# Binder design wiki: a nanobody against a tetratricopeptide repeat protein from Rhodobacterales

Target (possibly one domain of the full protein): MVSLIVAAFIYIPKYLDEEQRARDNSKGCKQYREFLQTAENWNKLGDTDQAKGVYNIAIDLFRKGKCTRIH

Starting binder, a nanobody of 121 residues: QVQLVETGGGSVQAGDSLTLSCAASERTSSFKFIGWYRQVPGKEREPVAALRIGNGKANYADSVEGRFTISRDNAKNTMYLRMSSLKPEDTAVYYCAAFRIDSSGNPHLYWGQGTQVTVSS

This is the structural model for those sequences.
Amino acid sequence: MVSLIVAAFIYIPKYLDEEQRARDNSKGCKQYREFLQTAENWNKLGDTDQAKGVYNIAIDLFRKGKCTRIH
Amino acid sequence: QVQLVETGGGSVQAGDSLTLSCAASERTSSFKFIGWYRQVPGKEREPVAALRIGNGKANYADSVEGRFTISRDNAKNTMYLRMSSLKPEDTAVYYCAAFRIDSSGNPHLYWGQGTQVTVSS
């Protein structure tokens, strides 16, 4: 009983962290970060309407990729 | 897969002009926007200029506005960055980029390999 509970406290958080890192390193989540930067670059160039359009693409990629790391 | 290849980089003196070219493996009219970016070692890549293909609107970073011009020639599958009144702070690796959404609705952002521009005082 106790050793199963201790094992759960050790292994479940480590497993979840490794799974989150694997998702965040996927092609889709790398593409999300690239489009996020692209949207920010349009803001720097002063075209906020285009920036908004590219942000929407990035948000969709984040959700489809089940990403966890915003930056 | 779209390929982008930059040419025209080199070493010039302050006050000189230089035109960069970016040859695409497809017509430029197939993109939604095209752009030029630059990167100094140790710094983040920054936007320089971008062109919306659909309406022809160009946008520039404040540091280059009035000195740089983005353009394209669809017949040659090529985009350009004409740089005039060059300053030492324009020294960087310049990258071209192109964006489109394919027939399946998937977004694609393509990058060239970069070309070095060095401006001496």
């Amino acid at each position: 009983m106790v050793s199963l509970i201790v094992a759960a406290f050790i292994y479940i958080p480590k497993y979840l962290d490794e799974e989150q890192r694997a998702r965040d390193n996927s092609k889709g989540c790398k593409q999300y970060r690239e489009f996020l930067q692209t949207a920010e670059n349009w803001n720097k160039l002063g075209d906020t309407d285009q920036a908004k359009g590219v942000y929407n693409i990035a948000i969709d990629l984040f959700r489809k990729g089940k990403c966890t790391r915003i930056h | 897969q779209v390929q982008l290849v930059e040419t025209g980089g080199g070493s010039v003196q302050a006050g000189d002009s230089l035109t960069l070219s970016c040859a695409a493996s497809e017509r430029t009219s197939s993109f939604k926007f095209i752009g030029w970016y630059r990167q100094v070692p140790g710094k983040e890549r920054e936007p320089v200029a971008a062109l919306r293909i659909g309406n022809g609107k160009a946008n520039y970073a404040d540091s280059v506005e009035g000195r740089f011009t983005i353009s394209r020639d669809n017949a040659k599958n090529t985009m350009y960055l004409r740089m005039s009144s060059l300053k030492p702070e324009d020294t960087a690796v310049y990258y071209c980029a192109a964006f489109r959404i394919d027939s399946s609705g998937n977004p694609h952002l393509y990058w060239g390999q970069g070309t070095q521009v060095t401006v001496s005082s």

Residues are numbered sequentially along each chain as shown, not by an antibody scheme. Structures and outcomes alike were computed, and no experiment stands behind them.

## The site

The binder faced two helical stretches of the target and the short loop between them. The first stretch offered Q31, E34, F35, T38, N41, W42, K44 and L45; the loop held G46 and D47; the second stretch included Q50, I57 and L61. The surface was therefore mixed, with greasy patches around F35, I57 and W42 and acidic groups at E34 and D47.

In the starting design, CDR3 covered the F35 side. Binder residues F99 and P107 packed against target F35 and I57, P107 also made a backbone hydrogen bond to target Q31, and L109 sat on target E34 and F35. CDR2 covered the loop side: binder A50 rested on target W42, R52 formed a salt bridge with target D47 and packed on Q50, and N59 reached target L45. From CDR1, binder F33 packed on target T38, W42 and Q50. Framework residues Y37, P47 and W111 filled in around target N41, K44, L45 and E34.

Each round changed one binder residue in the reference, meaning the best design so far.

## Round 1: R52W

This mutation replaced a CDR2 arginine with tryptophan. In the reference, binder R52 held a salt bridge with target D47 and packed on target Q50.

Entry for R52W, binder against the target: a large predicted regression from the reference, which stayed as it was. No trustworthy placement of W52 came out of the prediction. A likely reason is charge, since tryptophan cannot form a salt bridge with D47.

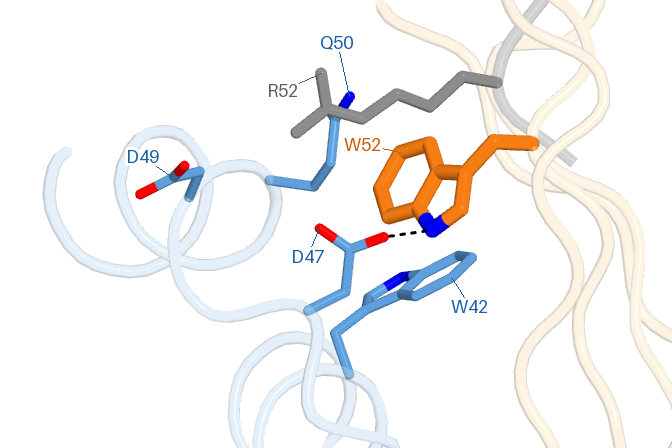
Close-up of R52W, with the old side chain in gray, the new one in orange and target residues W42, D47, D49 and Q50 in blue. Dashes in these pictures mark polar contacts in a single prediction; the text goes by what most predictions agree on, which may be fewer bonds.

## Round 2: A50D

Binder A50, also in CDR2, was a small nonpolar residue packed on target W42. The mutation put an acidic aspartate there.

Change: A50D. Predicted effect on the binder's hold on the target: much looser. The reference was kept. The predicted complex was too uncertain to assign D50 any contacts. Aspartate is larger than alanine and charged, which probably suited the face of W42 poorly.

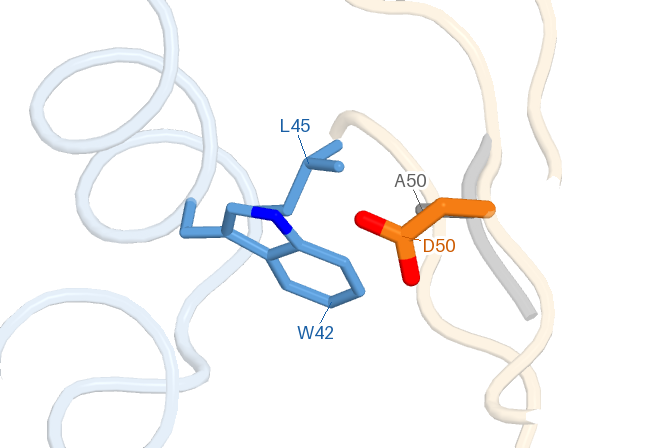
Close-up of A50D, with the variant laid onto the earlier design's pose and target residues W42 and L45 shown.

## Round 3: H108R

Binder H108 sat in CDR3 between two contact residues, P107 and L109, but itself only grazed target F35. The mutation made it arginine.

The effect of H108R on predicted binding was detrimental, and the reference did not change. R108 had no reliably predicted position against the target. Arginine is longer than histidine and carries a full positive charge, so it may have been awkward beside a greasy residue such as F35.

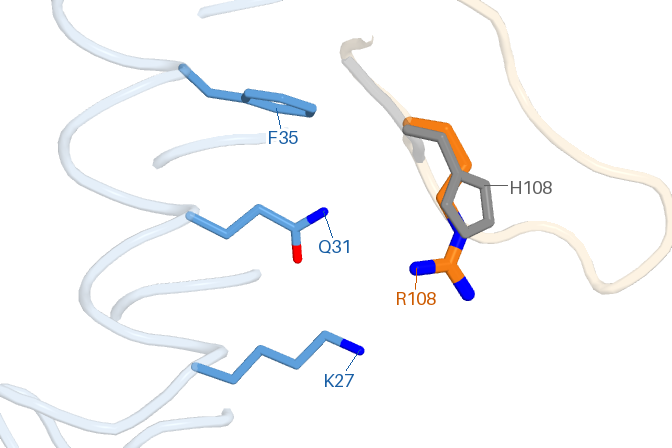
Close-up of H108R, with target residues K27, Q31 and F35 shown.

## Round 4: L109Y

Binder L109, in CDR3, packed on target E34 and F35. The mutation exchanged this leucine for tyrosine, which is larger, aromatic and carries a hydroxyl.

It seems that L109Y, when placed in the reference, was unfavorable to predicted binding, so L109 stayed. The contacts of Y109 could not be read with any confidence. The extra bulk may have been hard to fit in the space leucine had filled.

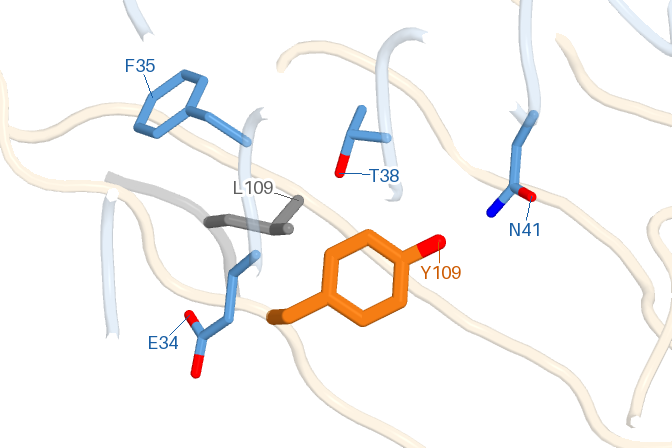
Close-up of L109Y, with target residues E34, F35, T38 and N41 shown.

## Round 5: L109F

The same CDR3 leucine, still against target E34 and F35, was changed to phenylalanine. This kept the side chain nonpolar but made it a larger aromatic ring.

L109F, compared with the reference, was predicted to reduce affinity for the target by a large margin, and it was dropped. Here too, the modelled interface was not dependable enough to place the new residue. Since phenylalanine is as greasy as leucine, size or shape is the likelier problem.

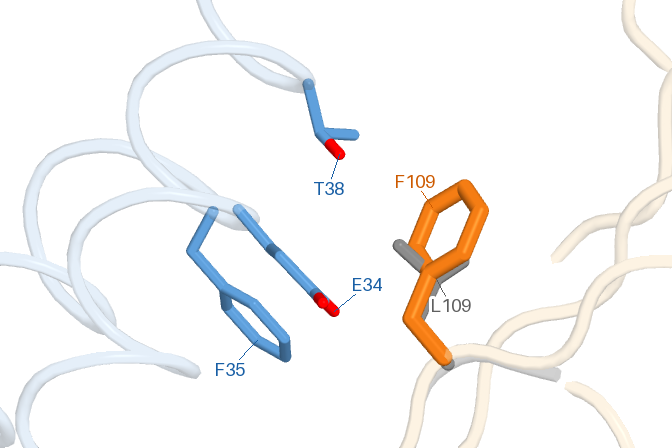
Close-up of L109F, with target residues E34, F35 and T38 shown.

## Round 6: N59R

Binder N59, at the end of CDR2, used its side chain to hydrogen bond to the backbone of target L45, and it also packed on L45. The mutation introduced a long, positively charged arginine.

Here's my read on N59R: probably a gain in affinity, going by the prediction. It became the new reference. R59 kept its packing on target L45 and added target D47, while the old hydrogen bond was no longer seen. Elsewhere, binder F33 lost its contact with target Q50. A plausible reason for the gain is that a positive side chain now lay near the acidic D47.

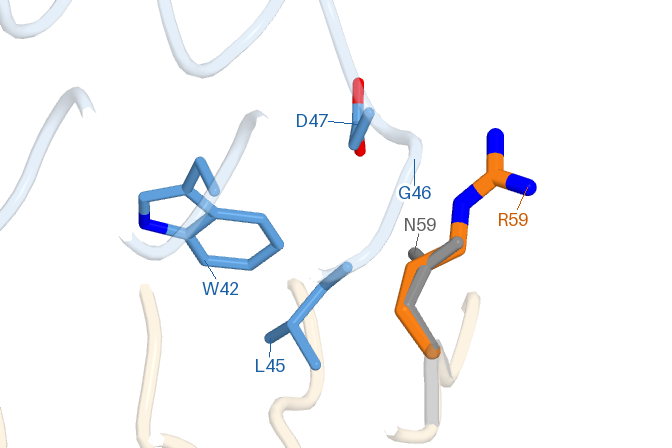
Close-up of N59R, with target residues W42, L45, G46 and D47 shown.

## Round 7: G54R

Binder G54 sat in CDR2 and had no steady contact with the target. The mutation gave this bare position a long, charged side chain.

Entry for G54R, binder against the target: a predicted regression from the reference, which was retained. R54 was not placed with confidence. With no contact at this position beforehand, the interface does not explain the loss.

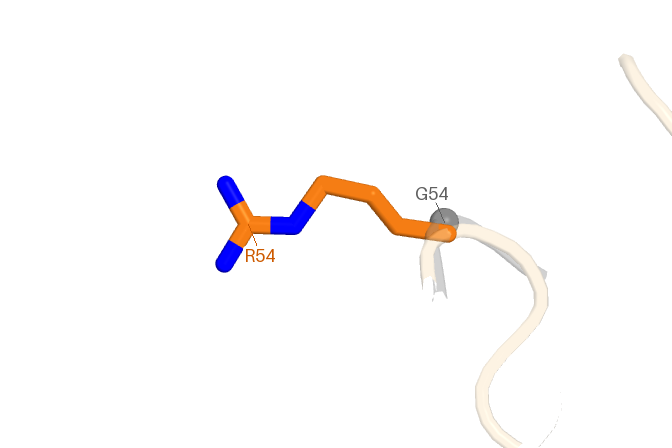
Close-up of G54R, where no target residue lies close enough to be drawn.

## Round 8: P107W

In the reference, binder P107 in CDR3 hydrogen bonded to target Q31 through its backbone and packed on target F35, I57 and L61. The mutation replaced proline with the much larger tryptophan.

Change: P107W. Predicted effect on the binder's hold on the target: much looser. Proline remained in the reference. The prediction gave no firm view of how W107 would sit. Tryptophan is nonpolar enough for these neighbors, so its bulk is the more likely obstacle.

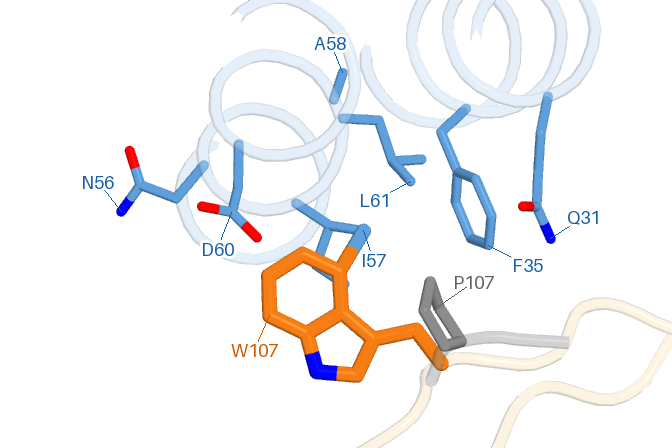
Close-up of P107W, with target residues Q31, F35, N56, I57, A58, D60 and L61 shown.

## Round 9: P107M

The same proline, with its backbone bond to target Q31 and its packing on target F35, I57 and L61, was changed to methionine, a flexible nonpolar residue.

The effect of P107M on predicted binding was strongly detrimental, and the reference stood. M107 could not be located reliably. Methionine is also greasy, so nonpolar character alone did not seem to be enough here; the rigidity of proline may have mattered.

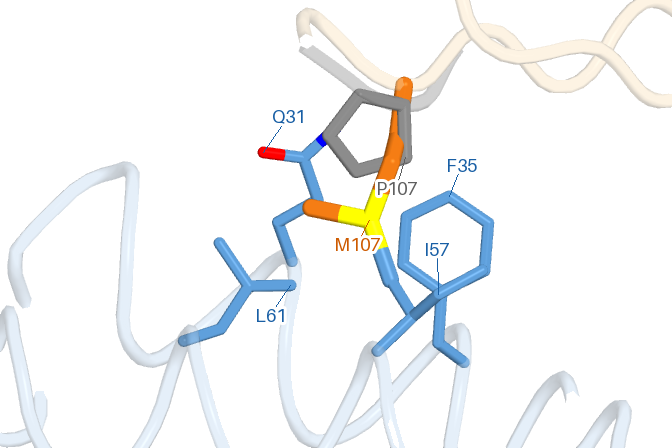
Close-up of P107M, with target residues Q31, F35, I57 and L61 shown.

## Round 10: F99V

Binder F99, in CDR3, packed its aromatic ring on target F35 and I57. The mutation trimmed it to valine, which is still nonpolar but much smaller.

It seems that F99V, when placed in the reference, was strongly unfavorable to predicted binding, and F99 was kept. The variant's predicted interface was too unsure to list contacts for V99. Valine probably offered too little surface to cover F35 and I57.

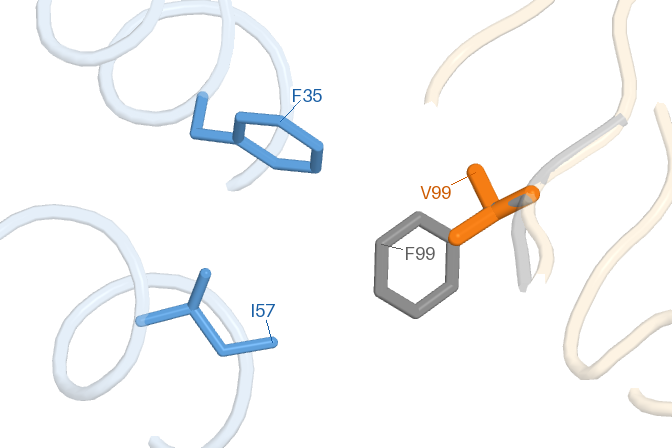
Close-up of F99V, with the variant laid onto the earlier design's pose and target residues F35 and I57 shown.

## Round 11: R59Y

This round returned to CDR2, where binder R59 of the reference packed on target L45 and D47. The mutation swapped the arginine for tyrosine, an uncharged aromatic.

R59Y, compared with the reference, was predicted to reduce affinity for the target sharply, so R59 remained. Y59 was left without a believable set of contacts. Losing the positive charge near D47 is the simplest explanation.

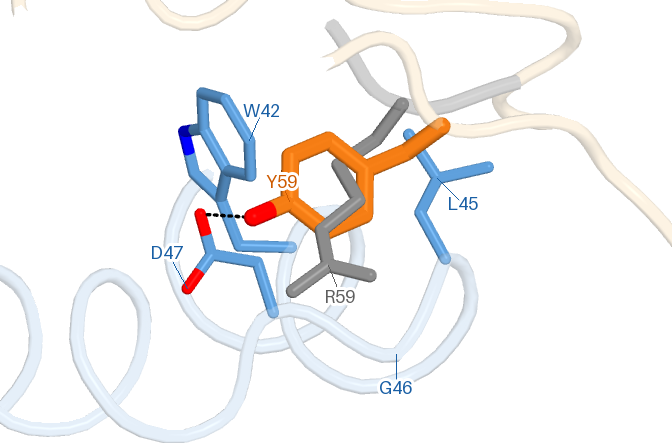
Close-up of R59Y, with target residues W42, L45, G46 and D47 shown.

## Round 12: L109D

Binder L109 still packed on target E34 and F35. This mutation replaced the leucine with aspartate, which is shorter and negatively charged.

Here's my read on L109D: probably a large loss in affinity, according to the prediction. The reference was unchanged. Nothing definite could be said about where D109 sat. Aspartate would put a negative charge near the acidic E34 and give up greasy contact with F35.

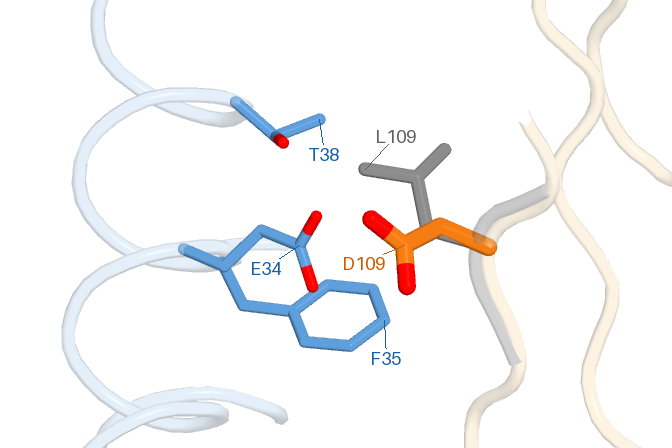
Close-up of L109D, with the variant laid onto the earlier design's pose and target residues E34, F35 and T38 shown.

## Round 13: R59W

Binder R59, packed on target L45 and D47, was changed to tryptophan, the largest aromatic side chain.

Entry for R59W, binder against the target: a large predicted regression from the reference, which kept its arginine. W59 did not settle into a credible position. As with tyrosine, the positive charge near D47 was gone, and aromatic surface did not appear to make up for it.

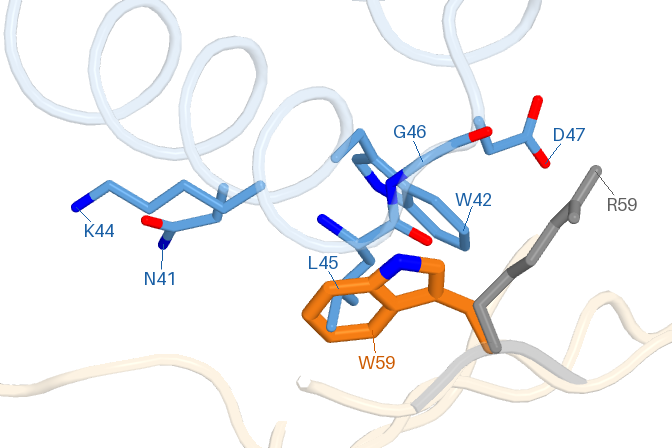
Close-up of R59W, with the variant laid onto the earlier design's pose and target residues N41, W42, K44, L45, G46 and D47 shown.

## Round 14: L109F

This mutation had been tried before N59R entered the reference, and here it was repeated with R59 present. Binder L109 was still packed on target E34 and F35.

Change: L109F. Predicted effect on the binder's hold on the target: much looser, as before. L109 stayed in the reference. Again F109 lacked a dependable placement. The larger ring remained a probable misfit, and R59 did not rescue it.

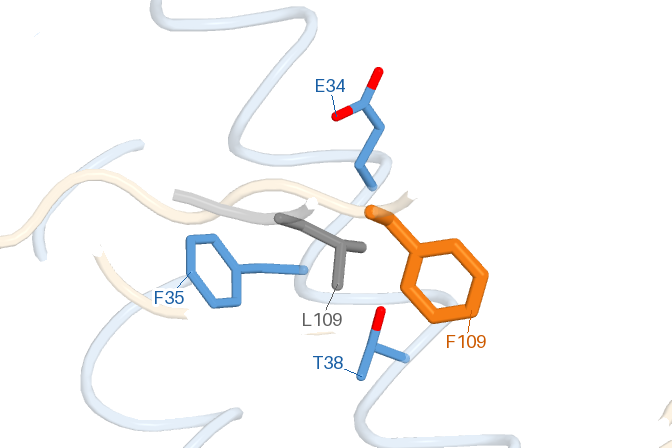
Close-up of L109F in the reference carrying R59, with target residues E34, F35 and T38 shown.

## Round 15: P107L

Binder P107, bonded through its backbone to target Q31 and packed on target F35, I57 and L61, was changed to leucine, a compact nonpolar residue.

The effect of P107L on predicted binding was strongly detrimental, and proline was kept. No contacts could be assigned to L107 with confidence. Leucine is neither as bulky as tryptophan nor as flexible as methionine, so the three losses together suggest that something particular to proline, perhaps its rigid ring, was needed.

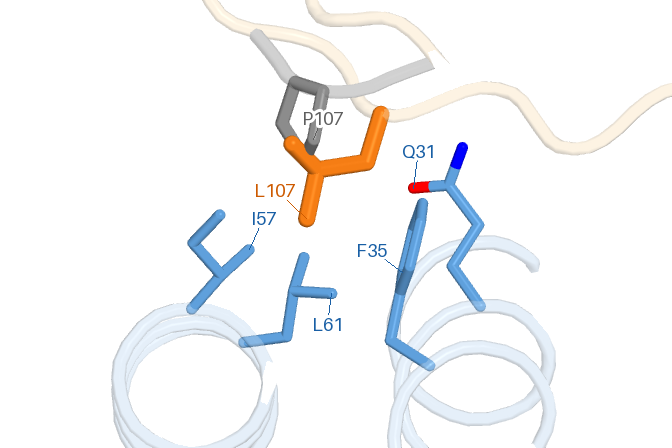
Close-up of P107L, with target residues Q31, F35, I57 and L61 shown.

## Round 16: H108N

Binder H108 in CDR3 still made only a marginal contact with target F35. The mutation put in asparagine, which is smaller, polar and uncharged.

It seems that H108N, when placed in the reference, was favorable to predicted binding, and it was carried forward alongside N59R. N108 made the same slight contact with F35 as histidine had, so the contacts do not account for the gain.

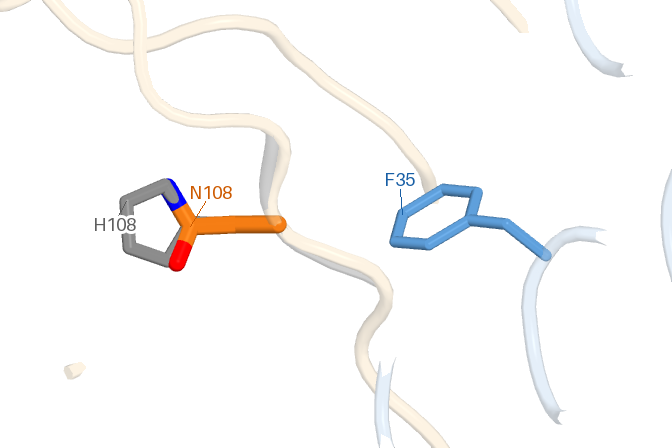
Close-up of H108N, with target residue F35 shown.

## Round 17: A50Y

Binder A50 packed on target W42. Here the small CDR2 alanine was replaced by tyrosine, a large aromatic that could in principle stack on a tryptophan.

A50Y, compared with the reference, was predicted to reduce affinity for the target by a wide margin, and A50 was retained. Y50 had no well-defined pose. There was probably too little room for a large side chain between the binder and W42.

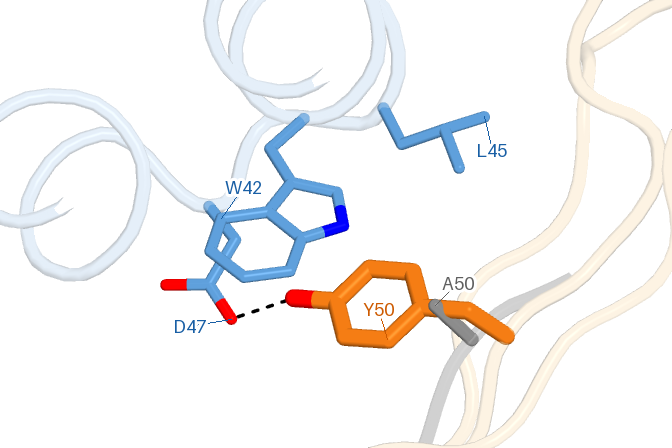
Close-up of A50Y, with target residues W42, L45 and D47 shown.

## Round 18: K32G

Binder K32, in CDR1 next to the contact residue F33, had no steady contact with the target. The mutation removed its long, charged side chain altogether, leaving glycine.

Here's my read on K32G: probably a gain in affinity, as far as the prediction goes. It joined N59R and H108N in the reference. G32 also made no steady contact with the target, so the reason for the gain cannot be read from the interface.

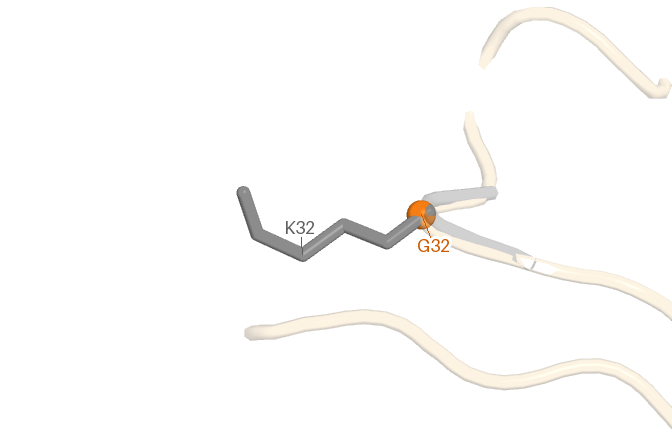
Close-up of K32G, where no target residue lies close enough to be drawn.

## Round 19: S30I

Binder S30, another CDR1 residue without steady target contact, was changed from a small polar side chain to the larger, greasy isoleucine.

Entry for S30I, binder against the target: essentially no predicted change from the reference, which kept its serine. I30 gained no steady contact either, which fits the flat result.

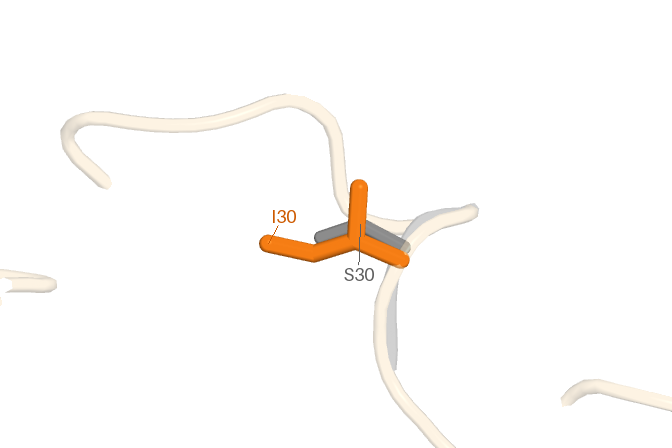
Close-up of S30I, where no target residue lies close enough to be drawn.

## The best design

The best design was the reference after K32G, carrying N59R, H108N and K32G together. It was predicted to be far better than the starting binder, although its modelled interface was only moderately certain.

Final binder: QVQLVETGGGSVQAGDSLTLSCAASERTSSFGFIGWYRQVPGKEREPVAALRIGNGKARYADSVEGRFTISRDNAKNTMYLRMSSLKPEDTAVYYCAAFRIDSSGNPNLYWGQGTQVTVSS

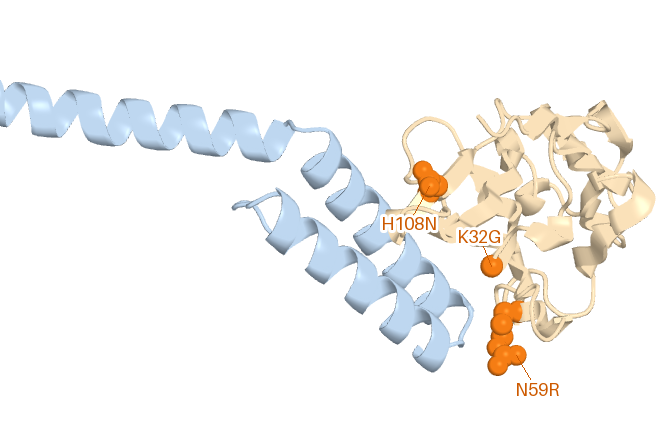
The whole final complex, with the target in pale blue, the binder in pale orange and the side chains that differ from the start as orange spheres.

## What this target wants from a binder

The predictions favor a nonpolar CDR3 surface over target F35 and I57, with specific shapes. Position 99 favored a full aromatic ring over valine. Position 107 favored proline over tryptophan, methionine and leucine, so matching the greasiness was not enough. Position 109 favored leucine over both larger aromatics and over aspartate, the last of which also brought negative charge near target E34.

Around target D47, the predictions favor positive charge. Arginine at 59 did better than asparagine, tyrosine or tryptophan, and arginine at 52, with its salt bridge, did better than tryptophan, the only alternative tried there. Against target W42, position 50 favored small alanine; aspartate and tyrosine both lost heavily.

Residues at the edge of the interface, or outside it, still mattered. Position 108 favored asparagine over histidine and histidine over arginine, position 32 favored glycine over lysine, and position 54 favored glycine over arginine. The contacts do not explain these preferences, though in all three cases the long, positively charged side chain was the poorer choice. Positive charge therefore looked useful near D47 but not as a general addition. Position 30 seemed indifferent to the one change tried.

What to avoid, on these predictions, is enlarging side chains that already fit closely, placing acid beside W42 or E34, and giving up the arginines near D47. Binder residues F33, Y37, P47 and W111 also touched the target but were never varied, so their importance remains untested even in computation.